Q: What surface does the binder cover? The target is the PTS glucitol/sorbitol transporter subunit IIA from Enterococcus, and the binder is an 86-residue minibinder.

Target sequence: MIEAKIIEIGNAAYQPEDNMLILFGPKATAGLKPYAIIQEIPDRYGISLKEGDSLVLGEQTYTIEHVGRLAAKNLQEIAHTVLLFAPVPGEVNIPNGIYLFPYALPQLKAGDQIIYPGGVNHGA

Starting binder: GLTVTAEVKDNKVKLTVTYNGKTYIFVLAKLAKRGKDVIIYEIVEKYITPETEDTSAYMVVIVEDGNGKLEVIFVVEGEVFEVTLN

In silico complex, binder last:
């Protein structure tokens, strides 16, 4: 498992109407940070994602229902992904998205942990 | 060098990046609206010319404010670039 720490939560990172969170690494621009959750992932290149894996956000465990084709690489390179707490649509249009169940936003704060799948046991 | 241009049309952004003799075209769709005048776009398509085996060009996120300013972050060839476009 790969541990991340939430460093900062933008004051507009939560929007009740859209069931998504935008995660980014510390290199996010000043213009993006208000809308994102900033995370540090020291071992980010160890992240691997597949459907059925667990993702832990603070104290809440989620199941990955779908992984966009760019999600793992963007997490590895710049700690960026879009978390979607909604059913996978019939046409999946967000290549950098991770679709999660249950369909409810977690309550996160700076200092909380995120736990990604990956590490020494990433053979599927 | 690096050149970056953007075209905003019909809830999409076409970002054209030239770097190391290659042209990367990123198409981004509206992901979210934040507040009254801020639109966040996320990549939906990528094209590389000349077409090559390049797996390093990845993510583009664009924040458009109400004044047409774009805050852009993208990765090409393993390098992260941060650009403001007006």
């Amino acid at each position: 498992m790969i541990e991340a720490k939430i460093i900062e939560i933008g004051n507009a990172a939560y929007q009740p109407e859209d069931n998504m969170l935008i995660l980014f690494g510390p290199k996010a621009t000043a213009g993006l940070k208000p809308y994102a959750i900033i995370q540090e992932i020291p071992d980010r290149y160890g992240i691997s994602l597949k459907e059925g894996d667990s993702l832990v956000l603070g104290e809440q465990t989620y199941t990955i229902e779908h992984v966009g084709r760019l999600a793992a690489k963007n997490l590895q390179e710049i700690a960026h992904t879009v978390l979607l707490f909604a059913p996978v649509p019939g046409e999946v249009n967000i290549p950098n998205g991770i679709y999660l169940f249950p369909y409810a936003l977690p309550q996160l704060k700076a200092g909380d942990q995120i736990i990604y799948p990956g590490g020494v046991n990433h053979g599927a | 060098g690096l050149t970056v241009t953007a075209e905003v049309k019909d809830n999409k952004v076409k970002l054209t990046v030239t770097y190391n003799g290659k042209t990367y075209i990123f198409v981004l769709a509206k992901l979210a609206k934040r507040g009254k005048d801020v639109i966040i776009y996320e990549i939906v398509e990528k094209y590389i010319t000349p077409e090559t085996e390049d797996t390093s060009a990845y993510m583009v996120v664009i924040v458009e404010d109400g004044n047409g300013k774009l805050e852009v972050i993208f990765v090409v060839e393993g390098e992260v670039f941060e650009v403001t476009l007006n």

A: Its strands lie across a hydrophobic patch that includes the target's M20, I22, F24, L32, Y35 and I78, near the polar D18, T29, H80 and N96. All structures and outcomes here are computed, with no experiment behind them. Each mutant is compared with the reference, the best design so far.

Q: Binder I43 grazes target L70 and P95, and M59 rests against target N74, I78 and H80. Which way does binding move with I43->Q + M59->A?

A: Probably nowhere; the prediction is flat, so the reference stays. A59 loses those contacts, but binder Y58 and V60 pick them up, which may compensate.

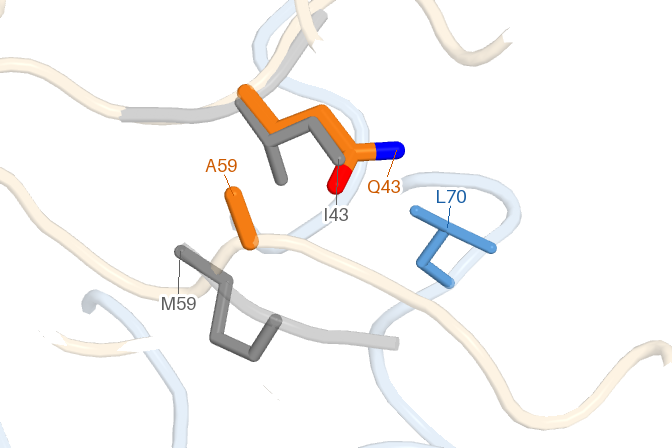
M59->A and I43->Q near target L70, with old side chains gray, new ones orange and target residues blue. Only one of the repeated predictions is pictured each time, with dashes for its possible hydrogen bonds; a bond that most other predictions lack is treated as absent in the text.

Q: Would I regret ordering K33->R + E42->F + E71->D + E82->R? Binder E42 hydrogen-bonds to target H80 and N96, while K33, E71 and E82 meet target Q15, G31 and T29, respectively.

A: Probably; predicted binding is far worse, with no reliable pose. Phenylalanine cannot make E42's hydrogen bonds, though any of the mutations could contribute.

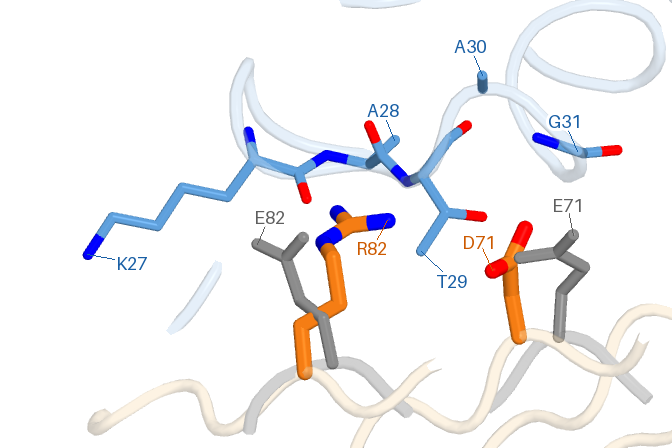
E82->R and E71->D, overlaid on the reference pose beside target K27 through G31.

Q: Is R34->M + G35->Y + E42->Y + M59->L bad news? Besides changing E42 and M59, it replaces G35, near target Q15, and R34, which forms a salt bridge with target D18, bonds to A12's backbone and leans on Q15 and Y35.

A: Yes, very bad in the prediction. No dependable pose emerges. Losing the salt bridge while disturbing E42's hydrogen bonds is a plausible cause.

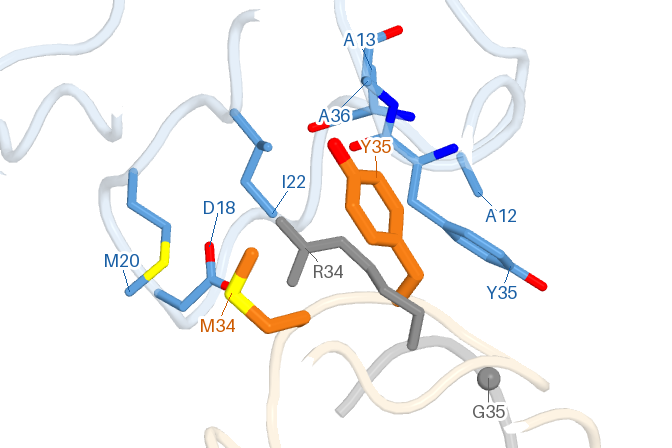
R34->M and G35->Y, overlaid on the reference pose near target A12, D18 and Y35.

Q: Binder L31 nestles against target M20, I22 and V82. Does L31->M + K33->Y + M59->D + E82->K strengthen, weaken or preserve binding?

A: Weakens it greatly, by this estimate, and the binder's placement is uncertain. Aspartate at 59 might bury a charge beside target I78, but nothing isolates that.

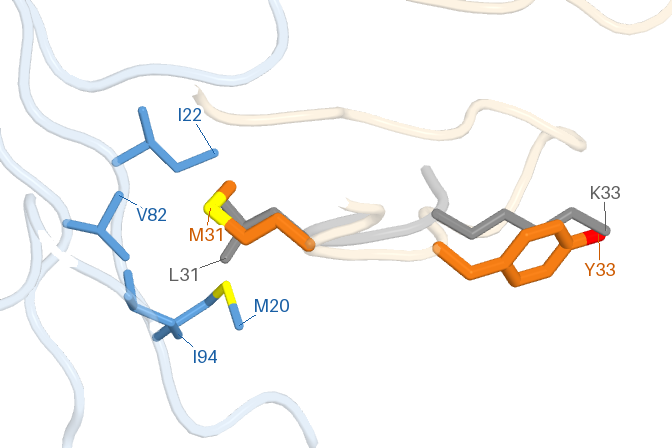
L31->M and K33->Y near target M20, I22, V82 and I94.

Q: Where does binding go with L31->M + A32->Q + I73->T + E82->M? Binder A32 sits on target M20, and I73 on target F24, T29 and L32.

A: Downward, the prediction says. M31 makes no lasting contact, Q32 only skims target M20, and T73 keeps just F24. M82 touches target K27 and T29, but thinner hydrophobic packing probably outweighs that.

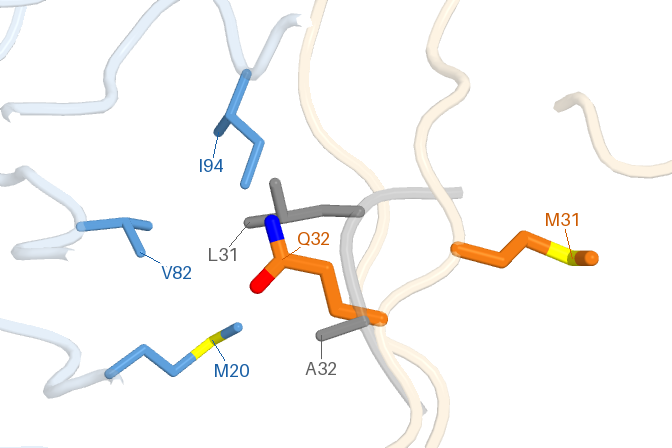
L31->M and A32->Q, overlaid near target M20, V82 and I94.

Q: Binder V44 brushes target R69, N93 and P95, and Y58 lies against target E77. Would I regret V44->D + Y58->L?

A: No, predicted binding improves, and this becomes the reference. Both new side chains make little contact, but binder E45 gains a salt bridge to target R69 and touches N93, while binder I48 also meets R69. The benefit seems indirect, through that loop settling, and comes despite R34 losing its bond to target A12.

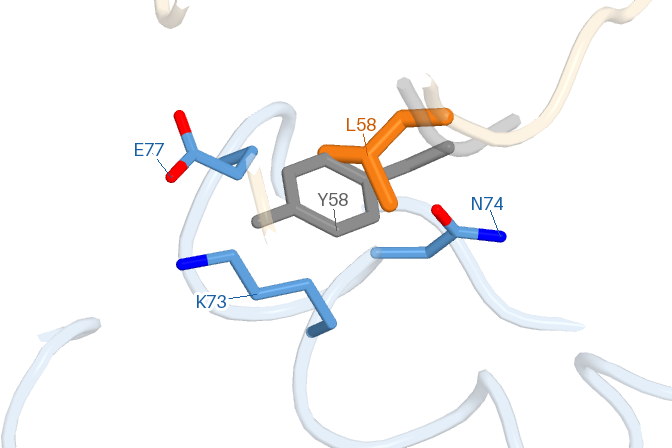
Y58->L beside target K73, N74 and E77.

Q: Is E42->T + T55->A + M59->N + V61->K bad news? E42 still bonds to target H80 and N96, T55 and V61 skim target K73 and L32, and M59 now has no stable contact.

A: Yes, predicted binding falls. T42 keeps the bond to target N96 but loses H80, perhaps being too short, and the other new residues make no lasting contact.

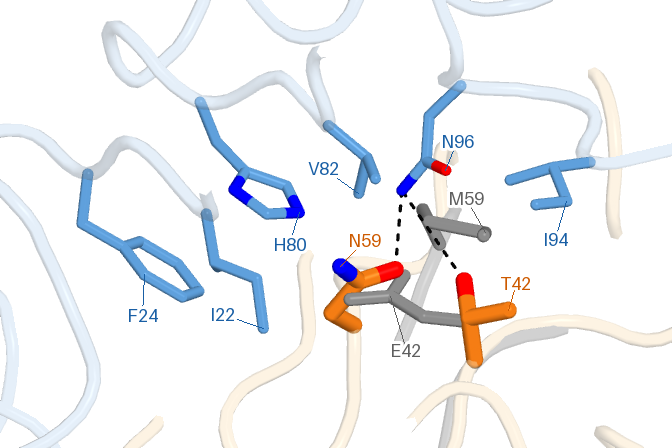
M59->N and E42->T, overlaid near target F24, H80 and N96.

Q: Binder I40 contacts target I22 and Y35, and I43 contacts target P95. What is your estimate for I40->V + I43->A?

A: It weakens binding, by this estimate. V40 no longer reaches target Y35, A43 hardly meets P95, and binder I48 loses target R69 and L70. The smaller side chains likely loosen the fit.

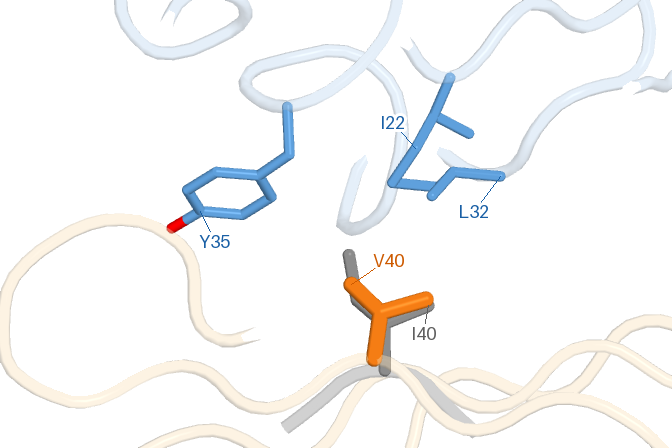
I40->V beside target I22, L32 and Y35.

Q: Which direction for I40->M + E71->Y + V75->T + G78->A? Binder E71 now hydrogen-bonds to target T29 and the G31 backbone, V75 grazes target E77 and I78, and G78 is uninvolved.

A: Downward, most likely. In the model, M40 keeps its partners and adds target F24, but Y71 loses all steady contact. The missing hydrogen bonds are the likelier cost.

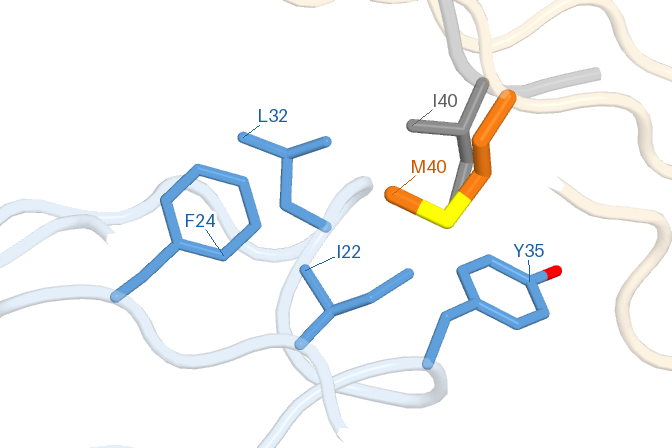
I40->M among target I22, F24, L32 and Y35.

Q: Would I regret I43->D + T55->L + S56->F + V75->Y? Binder S56 has no stable contact, I43 rests on target P95, and T55 and V75 only skim the target's helix.

A: No, predicted binding improves, and all four mutations enter the reference. F56 lies across target K73, N74, E77 and I78, and Y75 presses against K73 and E77, hydrogen-bonding to the latter. D43 and, faintly, L55 meet target L70. The rings plausibly cover helix surface that the smaller residues left bare, though their share is not isolated.

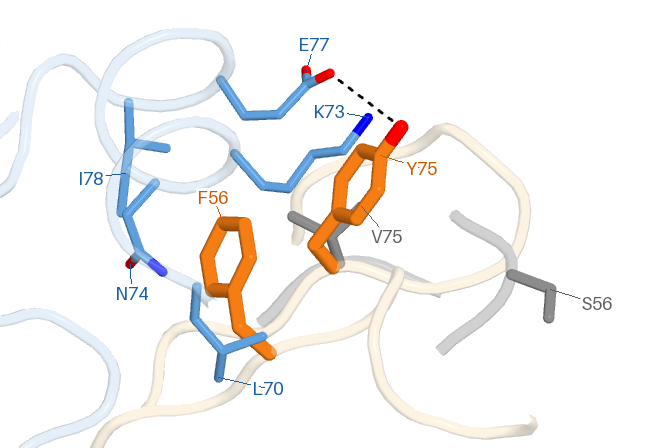
S56->F and V75->Y, overlaid against target L70, K73, N74, E77 and I78.

Q: Neither binder K30 nor E51 holds a contact with the target. Is K30->L + E51->K bad news?

A: Yes, predicted binding drops sharply. K51 puts a positive charge near target R69, and binder I48 loses its backbone hydrogen bond to that arginine. Repulsion is a likely reason, even from a position that made no contact.

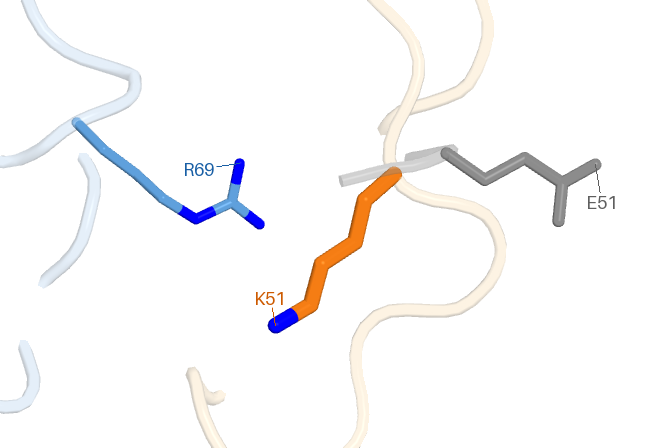
E51->K near target R69.

Q: What is your estimate for I40->F + E45->Q + I62->V + Y75->S? Binder I40 now touches target L32 and I62 touches target G31. E45 holds target R69, N93 and P95, and Y75 holds target K73 and E77.

A: It weakens binding, by this estimate, and the pose changes. F40 and V62 lose contact, while Q45 and S75 merely brush target V92 and I78. Giving up both the salt bridge and the tyrosine probably unseats the binder.

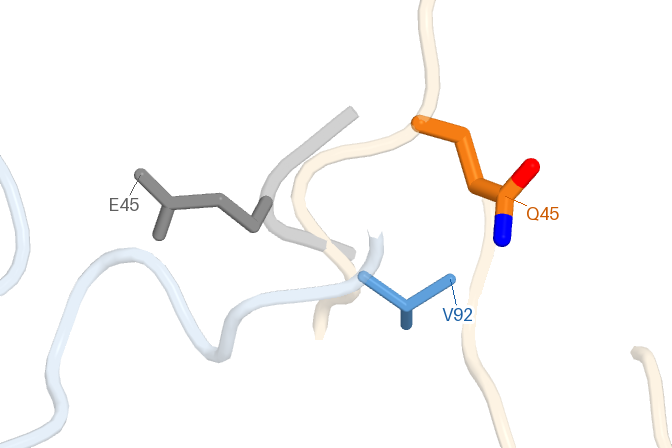
E45->Q, overlaid near target V92.

Q: Binder K9 and V63 have no lasting target contacts here. Which way does K9->S + V63->K move binding?

A: Downward, in the prediction. K63 grazes target Y35, binder I40 trades target L32 for I22 and Y35, and binder D43 loses target L70. A lysine beside the hydrophobic patch may disturb the seating, but the contacts give no clear explanation.

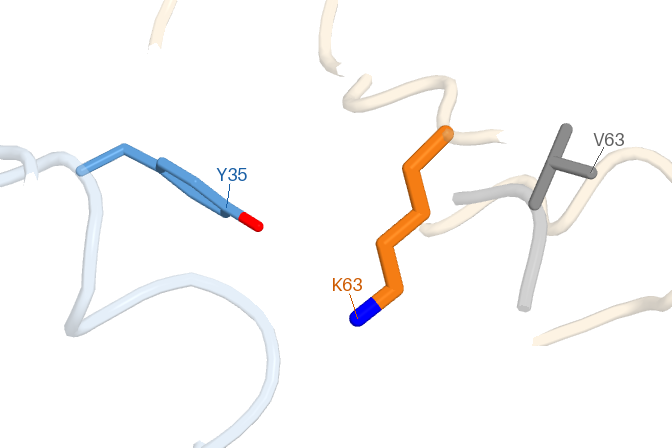
V63->K near target Y35.

Q: Would I regret I40->E + E71->Y? I40 rests on target L32, and E71 bonds to target T29 and G31.

A: Probably; predicted binding is much worse, with no trustworthy pose. E71->Y also appears in an earlier, milder decline, so a charge facing the hydrophobic patch at 40 may add to the damage.

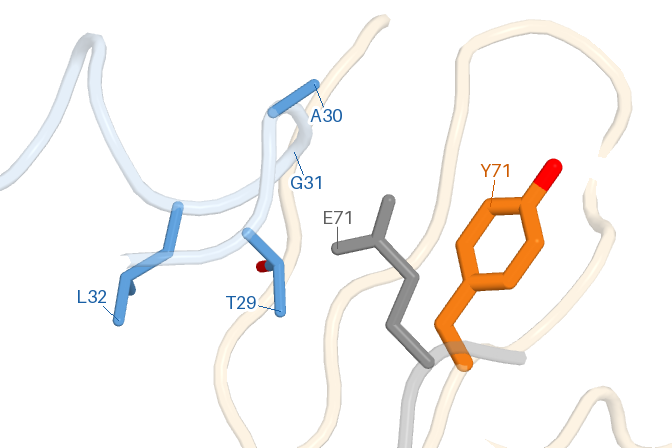
E71->Y, overlaid on the reference pose beside target T29, A30, G31 and L32.

Q: Is E45->D + E71->D bad news? It shortens the glutamates that engage target R69 and the target's T29 to G31 loop.

A: Yes, predicted binding declines. D45 keeps its contacts, salt bridge included, whereas D71 still touches target T29 but loses its hydrogen bonds. That suggests reach matters at 71, and charge alone is not enough.

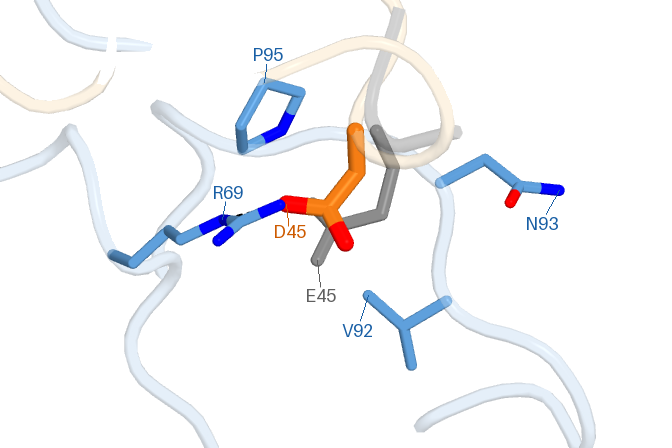
E45->D beside target R69, V92, N93 and P95.

Q: What is your estimate for A32->V + R34->L + E45->K + E71->Q? Binder A32 skims target M20, R34 and E45 pair with target D18 and R69, and E71 bonds to target T29 and G31.

A: It weakens binding severely, by this estimate, leaving no credible pose. Neither salt bridge can survive these substitutions, and K45 would be expected to repel target R69.

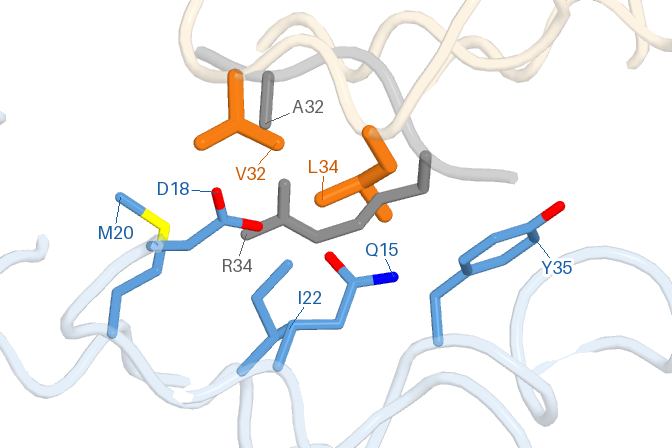
R34->L and A32->V near target Q15, D18, M20 and Y35.

Q: Which direction for E42->F + F56->Y? Binder E42 bonds to target H80 and N96, and F56 covers the target's helix from K73 to I78.

A: Steeply downward, the prediction says. F42 touches target N96 without hydrogen bonding, and Y56 loses its hold on the helix. Either loss could matter, so the added hydroxyl cannot be blamed alone.

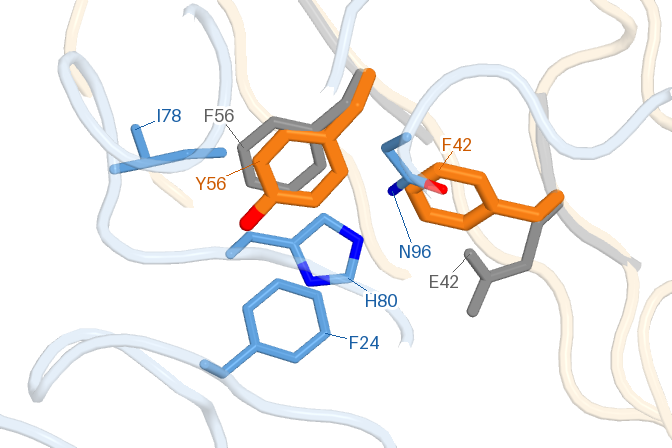
F56->Y and E42->F, overlaid near target F24, I78, H80 and N96.

Q: Binder D44 only grazes target P95, and E71 has its bonds to target T29 and G31. Would I regret D44->L + E71->D?

A: Probably; predicted binding is far worse and the pose shifts. L44 still grazes P95, D71 loses contact, and binder E45 leaves target N93. The fall exceeds that of E45->D + E71->D, hinting that D44 helps shape its loop or suits the positive charge nearby.

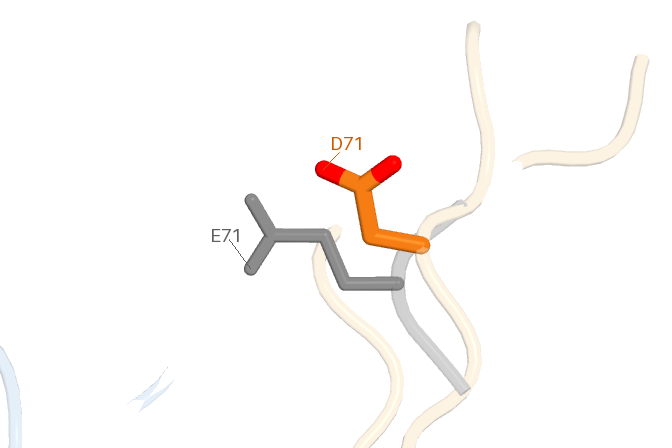
E71->D in overlay, with no target residue close enough to draw.

Q: Is I25->D + N67->K + G68->A + E82->T bad news? Of these binder residues, only E82 contacts the target, at T29.

A: No, it is good news in the prediction, and this becomes the reference. T82 only brushes target T29 and the others make no stable contact, so the contacts do not explain the gain.

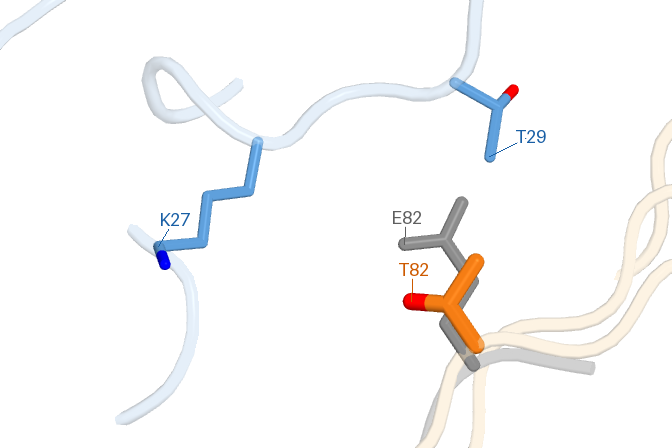
E82->T near target K27 and T29.

Q: Which design comes out best overall?

A: That one, which is predicted to bind far better than the start, with a confidently modelled interface. It carries V44->D + Y58->L, then I43->D + T55->L + S56->F + V75->Y, then I25->D + N67->K + G68->A + E82->T.

Final binder: GLTVTAEVKDNKVKLTVTYNGKTYDFVLAKLAKRGKDVIIYEDDEKYITPETEDLFALMVVIVEDGKAKLEVIFYVEGEVFTVTLN

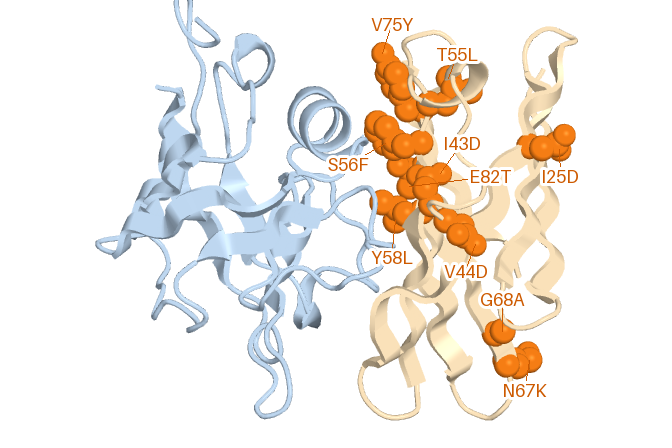
The whole final complex, with the target pale blue, the binder pale orange and side chains that differ from the start as orange spheres.

Q: What does this target want from a binder?

A: The predictions favor a hydrophobic center with well-placed polar anchors, though mutations come in groups and individual roles are inferred. Binder L31 covers target M20, V82 and I94, V38 meets target Y35, I40 and V60 meet target L32, and L58 and I73 meet target F24. Aromatic F56 and Y75 cover the target's helix around K73 and E77.

The anchors are a positive R34 for target D18, an acidic residue at 45 for target R69, and full-length glutamates at 42, for target H80 and N96, and at 71, for target T29 and G31.

The predictions disfavor positive charge near target R69, charged or smaller side chains at binder 40, aromatic rings at 42 or 71, and shortening either of those glutamates.